Substitutions in a minibinder against an HxlR family transcriptional regulator

The surface this binder covers on its target, an HxlR family transcriptional regulator, is mostly helical. It includes a hydrophobic patch around a pair of neighboring tryptophans, a stretch rich in leucine and other nonpolar residues, and a polar region bearing arginines. The binder is a 94-residue protein of three helices. All structures and binding effects described here are computed predictions, and experiments might show something different.

Target sequence: MDLLGDWWTPLVLREAFYGIRRFDDFQRELGIARNTLTNRLRRLVDEGLLEKRLYQSEPRRYDYVLTEKGSDFFGVLAAMSRWGDRWLAGEEGPPVTFHHDACGRDSHAEVVCAACGKPMRAENTSMRMGPGYPQRLRSRSDAQRRFSTA

Starting binder sequence: GHFLLQLQFMIFIFLFDTYGDSIMKNPKLKKKFKKEFLKLFKDMKKYLKEYAKEYGEDNEEYKEKYEDFKEIFDRLIKYFDKEEPDLEKKVFGN

The predicted pose of the binder on its target:
């Protein structure tokens, strides 16, 4: 299943990052039909972004919890939220504040270099051909243009 | 494919749903997001129409995509007030 074809994915995962785990809570926050939510949660479990967990055995009750794969999507949403906080939020400020538990401060996401920890920005980052670049394209002149630096 | 359209649609949905209240209070952003709302939903409807033409209106994937399209539209249209009553007609009326 194509994750980019499931348009609910960012909204469902946003609610999961807010701490929502139960079907009825997802339905209330998202305001969608039960059969639609059932199908979307099933797809997210099938794609490995959520895990359906039994939290009570009598009667049987389930939570939907983030997997490692699903939790990794947080970086995508946090980066979009940083841009949205800057360019789309009003004078009242961002709609949601990120509290960083490790340092104890309210903050925002920053894209950083994994090697040195310093900010990674368009003006200080150059592109290089990676090991996954298609073999059939490596010797073409447009590959040279694409990866040359000024 | 329609990879770029679907990516644009997902990004737009997340941003508009997250920041919709502040967007609607800013006249410049409101105008831009209304224009983009109409463009993306019309483009996605066209994509879904092409999908139905190729695979059939009884196709289960088409039915799910169309249901998602409509329910997301219904969620996001709530950010517009009564003065925008014909947005549904502009998207679904043709």
């Amino acid at each position: 299943m194509d994750l980019l074809g499931d348009w609910w994915t960012p909204l469902v995962l946003r609610e999961a990052f807010y701490g929502i785990r139960r079907f009825d809570d997802f339905q209330r926050e998202l305001g969608i039909a039960r059969n639609t939510l059932t199908n979307r949660l099933r797809r997210l479990v099938d794609e490995g972004l959520l895990e359906k967990r039994l939290y009570q055995s009598e009667p049987r009750r389930y939570d939907y919890v983030l997997t490692e794969k699903g939790s990794d999507f947080f970086g995508v949403l946090a980066a979009m939220s940083r841009w949205g906080d800057r360019w789309l939020a009003g004078e009242e400020g961002p709609p949601v504040t990120f509290h960083h538990d490790a340092c104890g401060r309210d903050s925002h996401a920053e894209v950083v270099c994994a090697a040195c920890g310093k900010p990674m920005r368009a003006e200080n980052t150059s592109m290089r051909m990676g090991p996954g670049y298609p073999q059939r394209l490596r010797s073409r002149s447009d590959a040279q243009r694409r990866f040359s630096t000024a | 494919g329609h990879f770029l359209l679907q990516l644009q649609f997902m990004i737009f949905i997340f941003l508009f749903d997250t920041y919709g209240d502040s967007i609607m209070k800013n006249p410049k952003l409101k105008k831009k997001f209304k224009k983009e709302f109409l463009k993306l939903f019309k483009d996605m409807k066209k994509y879904l129409k092409e999908y139905a033409k190729e695979y059939g209106e009884d196709n289960e994937e088409y039915k799910e995509k169309y249901e998602d399209f409509k329910e997301i539209f219904d969620r996001l249209i709530k950010y517009f007030d009564k003065e925008e009553p014909d947005l549904e007609k502009k998207v679904f009326g043709n």

Each variant is built on the best design so far and compared with it. Substitutions are always in the binder, and because they come in groups, the effect of any one can only be inferred.

The first variant changes Tyr19 to Phe, Asp68 to Asn, Glu71 to Lys and Arg75 to Lys. Predicted binding is greatly reduced. In the starting design, binder Tyr19 hydrogen bonds with target Ser81 and Asp85, and binder Asp68 forms a salt bridge with target Arg40. Binder Glu71 and Arg75 hydrogen bond to the target backbone at Ala33 and Leu30, respectively. The variant cannot be placed reliably on the target, but Phe lacks the hydroxyl and Asn the charge, so even these conservative changes may remove useful polar interactions.

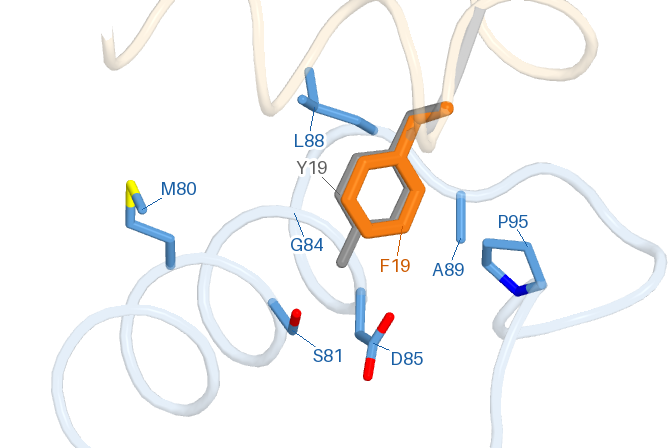
Tyr19 to Phe, with the old side chain in gray, the new one in orange, and target residues including Ser81, Asp85 and Leu88 in blue. The close-ups each come from a single predicted structure, whose polar contacts are dashed; a bond that most other predictions lack is treated as absent in the text.

Again from the starting design, the next variant changes Gln6 to Phe, Met10 to Phe, Ile13 to Val and Glu64 to Met. Predicted binding is improved, and all four substitutions are carried forward. Binder position 6 trades a hydrogen bond to target Trp7 for packing against target Leu4 and Trp7. Binder Phe10 keeps the methionine's contacts with target Leu4 and Pro10, leaves Trp7, and reaches Thr9, Phe73 and Leu77. Binder Val13 touches target Pro10 as well as Leu11. Fuller coverage of this nonpolar surface probably outweighs the loss of the salt bridges from binder Glu64 to target Arg40 and Arg43.

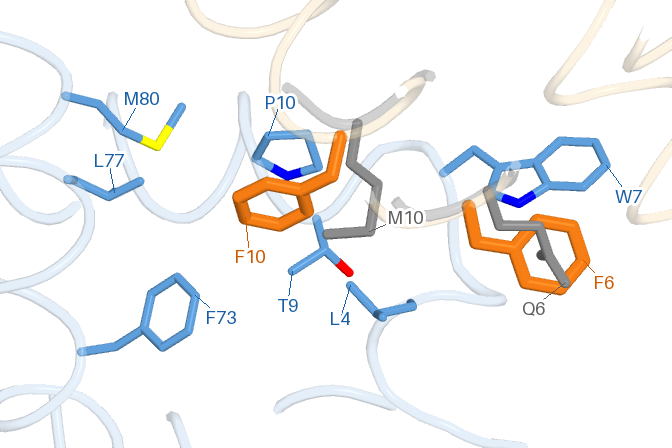
Met10 to Phe and Gln6 to Phe, with target Leu4, Trp7, Pro10, Phe73 and Leu77.

On this new background, Val13 to Arg, Thr18 to Asp and Lys65 to Ser sharply reduce predicted binding. Beforehand, binder Val13 rests on target Pro10 and Leu11, binder Thr18 hydrogen bonds to target Arg14, and binder Lys65 lies against target Trp7. No dependable bound structure emerges for the variant. One plausible problem is that the new arginine puts a long, positively charged side chain on a nonpolar spot near target Arg14.

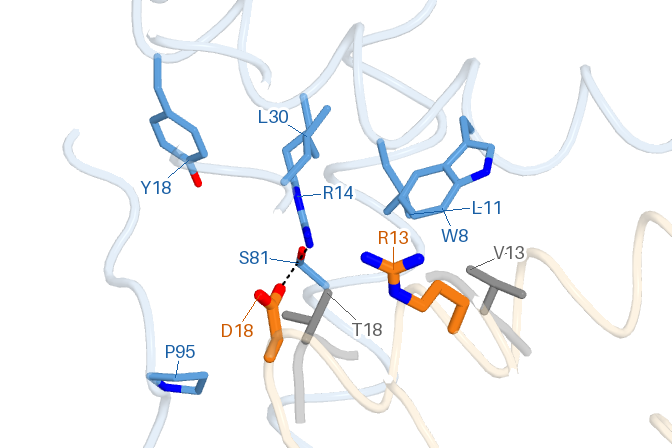
Thr18 to Asp and Val13 to Arg, with target Leu11, Arg14 and Tyr18.

Another variant combines Phe9 to Tyr, Leu48 to Glu and Asp68 to Asn, and predicted binding is greatly reduced. Binder Tyr9 gains hydrogen bonds to the target backbone at Asp6 and Trp7. However, binder position 48 shifts from target Trp7 to Leu4, and binder Asn68 bonds to target Thr36, giving up the tryptophan pair and the Arg40 salt bridge. Binder Phe6 also loses target Trp7. The new hydrogen bonds apparently cannot make up for the disturbed packing and the lost charge pair.

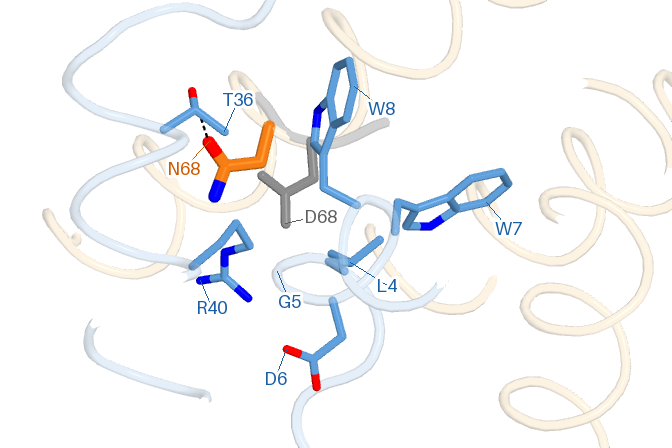
Asp68 to Asn, with target Trp7, Trp8, Thr36 and Arg40.

Changing Glu67 to Gln and Ile72 to Leu, both in the third helix, improves predicted binding, making this the best design so far. Where binder Glu67 hydrogen bonds to target Thr36, Gln67 also reaches target Asn35, perhaps because an amide can both donate and accept hydrogen bonds. Binder Leu72 stays against target Trp7 and Trp8 with a differently branched side chain. Nearby, binder Met64 gains contact with target Asn39, and binder Glu71 regains a bond to the backbone of target Ala33, suggesting that the helix sits more snugly.

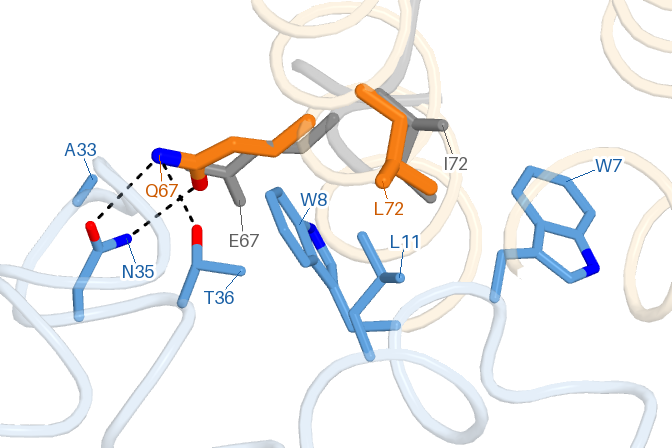
Ile72 to Leu and Glu67 to Gln, with target Trp7, Trp8, Asn35 and Thr36.

With Phe14 to Glu and Thr18 to Met, predicted binding is strongly reduced. In the best design so far, binder Phe14 lies against target Arg14, Leu77 and Met80, and binder Thr18 hydrogen bonds to that same arginine. The variant's position on the target is uncertain. Although glutamate could in principle pair with the arginine, it probably suits the nonpolar neighbors poorly, and methionine lacks threonine's hydroxyl.

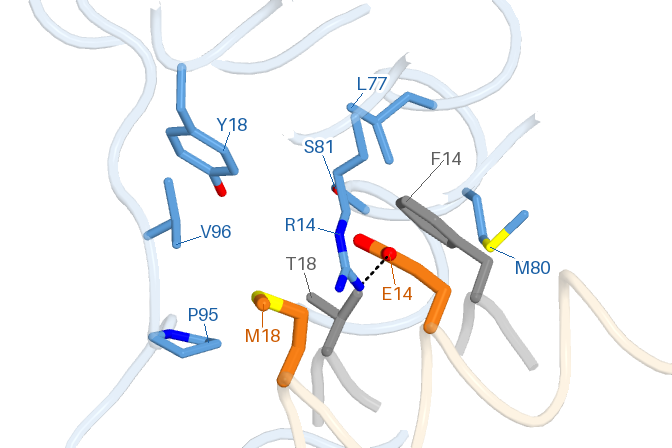
Phe14 to Glu and Thr18 to Met, with target Arg14, Leu77 and Met80.

Next come Glu61 to Tyr, Met64 to Asp and Asp68 to Trp. The result is a large reduction in predicted binding, with no trustworthy complex to inspect. The substitutions remove the acids behind the salt bridges from binder Glu61 to target Arg43 and from binder Asp68 to target Arg40. A new acid at binder position 64, where methionine touches target Asn39, does not appear to compensate, and the bulky tryptophan may crowd the site.

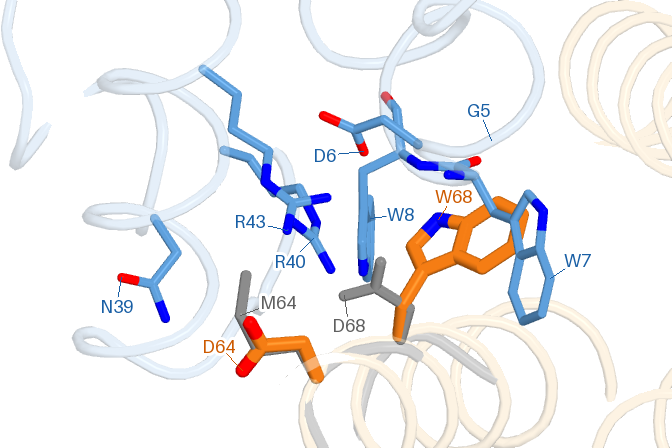
Asp68 to Trp and Met64 to Asp, with the variant overlaid on the earlier design's pose beside target Trp8, Asn39, Arg40 and Arg43.

Pairing Ile23 to Leu with Asp68 to Tyr reduces predicted binding. Binder position 23 touches target Leu88 either way. Binder Tyr68 lies along target Thr36, Asn39 and Arg40 and hydrogen bonds to Asn39, but it cannot form the aspartate's salt bridge. Binder Met64 also loses target Asn39, and binder Gln67 loses target Asn35, so the ring seems to gain its contacts at its neighbors' expense.

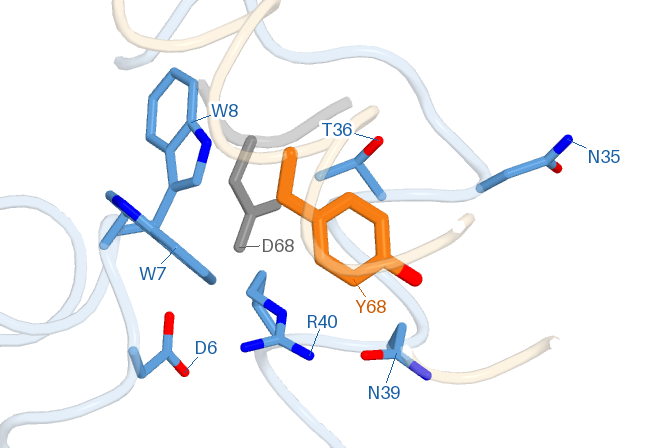
Asp68 to Tyr, with target Trp8, Thr36, Asn39 and Arg40.

A variant carrying Phe9 to Ile, Asp17 to Trp and Met44 to Tyr has much reduced predicted binding. Binder Trp17 keeps contact with target Leu11 and adds Trp8, but the salt bridge to target Arg14 is gone. Binder positions 9 and 44 still touch target Trp7, while binder Phe6 and Tyr47 lose it. Either the missing charge partner or the rearrangement around that tryptophan could be responsible.

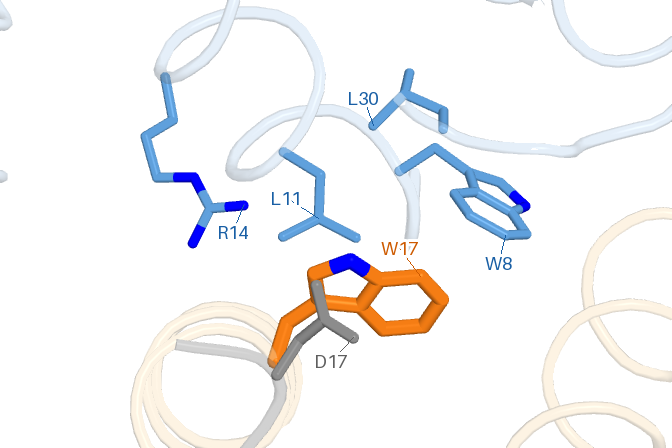
Asp17 to Trp, with target Trp8, Leu11, Arg14 and Leu30.

When the substitutions are Phe6 to Ser and Tyr19 to His, predicted binding is greatly reduced. Binder Phe6 covers target Leu4, Gly5 and Trp7, whereas the small, polar serine makes no lasting contact. Binder His19 retains the tyrosine's packing partners and its bonding to target Asp85, though a backbone hydrogen bond moves from target Ser81 to Gly84. The lost ring at position 6 looks the likelier cause, but the histidine may contribute.

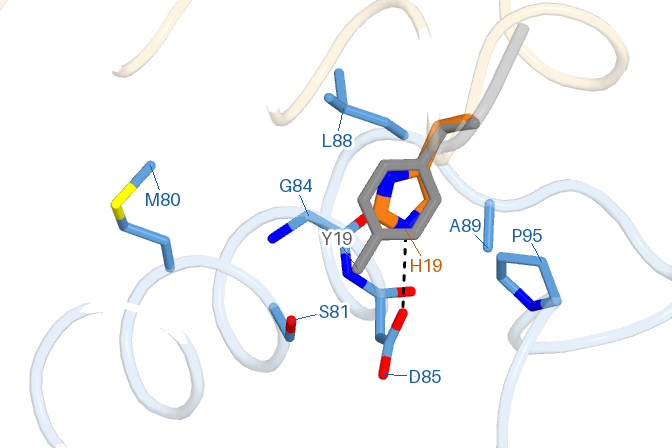
Tyr19 to His, with target Ser81, Gly84, Asp85 and Leu88.

Phe9 to Met, Phe14 to Trp and Leu72 to Lys together reduce predicted binding severely. In the best design so far, binder Phe9 and Leu72 both touch target Trp7, and the leucine also meets target Trp8. The variant has no reliable bound arrangement. Lysine may be costly to bury against the tryptophans, and binder Trp14 may be too large for the phenylalanine's place by target Leu77 and Met80.

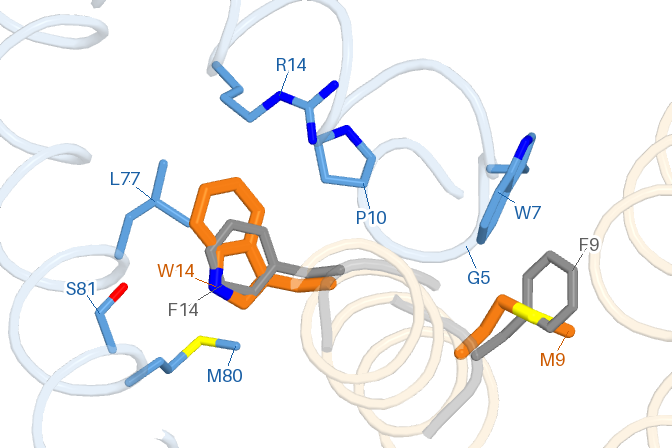
Phe14 to Trp and Phe9 to Met, with target Trp7, Arg14, Leu77 and Met80.

Two of those positions change again in a variant with Phe14 to Met and Leu72 to Tyr. Predicted binding is reduced by a wide margin, and the new contacts cannot be established. Neither substitution adds a charge, which suggests that shape matters as well as hydrophobicity. A flexible methionine may not replace a flat ring against target Leu77 and Met80, and tyrosine may overfill the space by target Trp7 and Trp8.

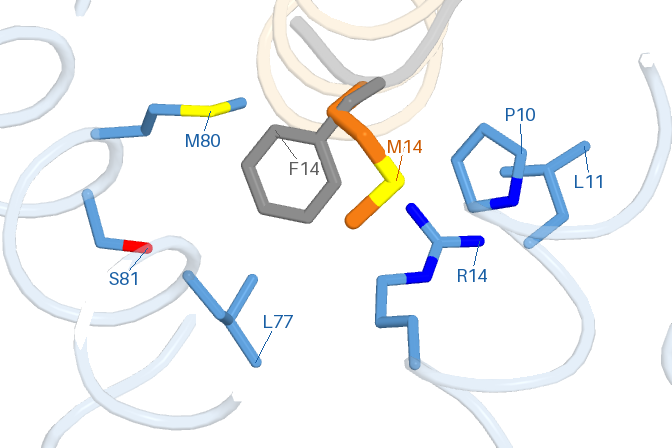
Phe14 to Met, with target Arg14, Leu77 and Met80.

The next variant changes Leu7 to Phe, Phe10 to Met and Met44 to Lys. Predicted binding is greatly reduced, and how the variant would sit on the target is unclear. Restoring methionine at binder position 10 probably gives up the reach to target Phe73 and Leu77. In addition, binder Lys44 brings a charge where methionine touches target Trp7, and binder Phe7 adds bulk beside target Leu4.

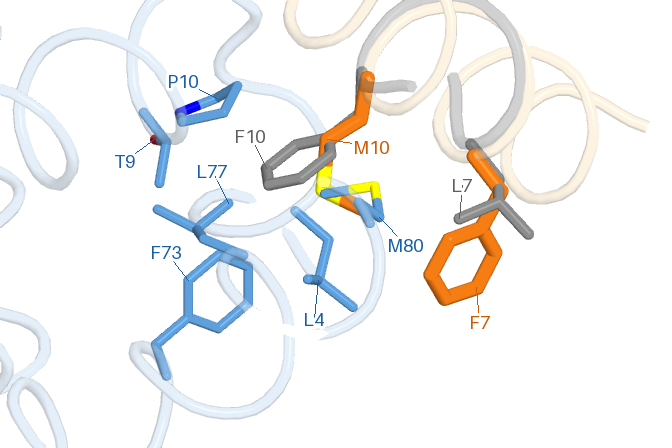
Phe10 to Met and Leu7 to Phe, with target Leu4, Pro10, Phe73 and Leu77.

Leu7 to Val with Lys30 to Arg leaves predicted binding essentially unchanged, and neither is kept. The shorter binder Val7 only grazes target Leu4, against which the leucine packs, and binder position 30 has no persistent target contact with either side chain. The leucine's contact therefore seems to contribute little.

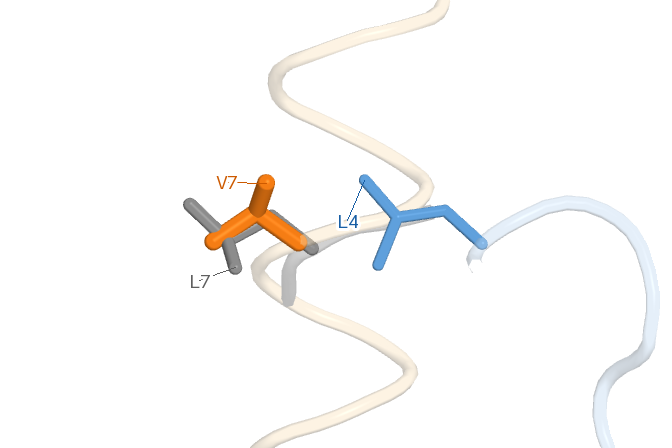
Leu7 to Val, with target Leu4.

With Val13 to Ile, Asp21 to Lys and Tyr79 to Leu, predicted binding is improved, and all three are kept. Binder Ile13, the starting residue, touches target Pro10 and Leu11 just as valine does, while binder positions 21 and 79 make no stable target contact before or after. The contacts do not explain the gain, although the extra carbon of isoleucine may fill the site better.

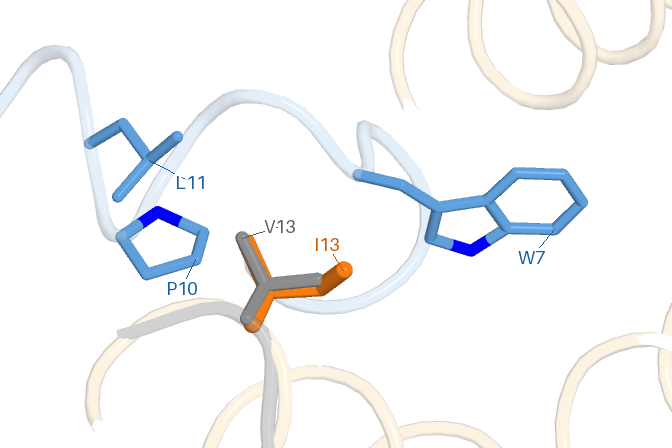
Val13 to Ile, with target Trp7, Pro10 and Leu11.

This variant is the best design overall, with a confidently modelled interface and greatly improved predicted binding relative to the start. Its net substitutions are Gln6 to Phe, Met10 to Phe, Asp21 to Lys, Glu64 to Met, Glu67 to Gln, Ile72 to Leu and Tyr79 to Leu.

Final binder sequence: GHFLLFLQFFIFIFLFDTYGKSIMKNPKLKKKFKKEFLKLFKDMKKYLKEYAKEYGEDNEEYKMKYQDFKELFDRLIKLFDKEEPDLEKKVFGN

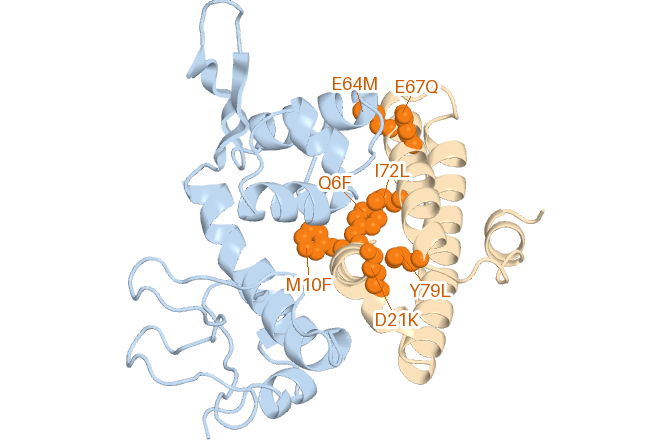
The whole final complex, with the target in pale blue, the binder in pale orange and the side chains that differ from the start as orange spheres.

Against this target, the predictions favor a first helix with phenylalanines at binder positions 6, 9, 10 and 14, covering the target from Leu4 and Trp7 across to Phe73, Leu77 and Met80. They favor branched nonpolar side chains at binder position 13, against target Pro10 and Leu11, and at position 72, against the tryptophan pair. Around this core, the preferred designs pair binder Asp17 with target Arg14, binder Asp68 with target Arg40, binder Thr18 with target Arg14, binder Tyr19 with target Ser81 and Asp85, and binder Gln67 with target Asn35 and Thr36.

Although no substitution is tested alone, the predictions argue against replacing binder Phe14 or Asp68, shrinking binder Phe6, or placing charges at the nonpolar binder positions 13, 44, 48 and 72. Larger rings are favored where they extend nonpolar packing, as at positions 6 and 10, and disfavored where they displace an aspartate paired with a target arginine.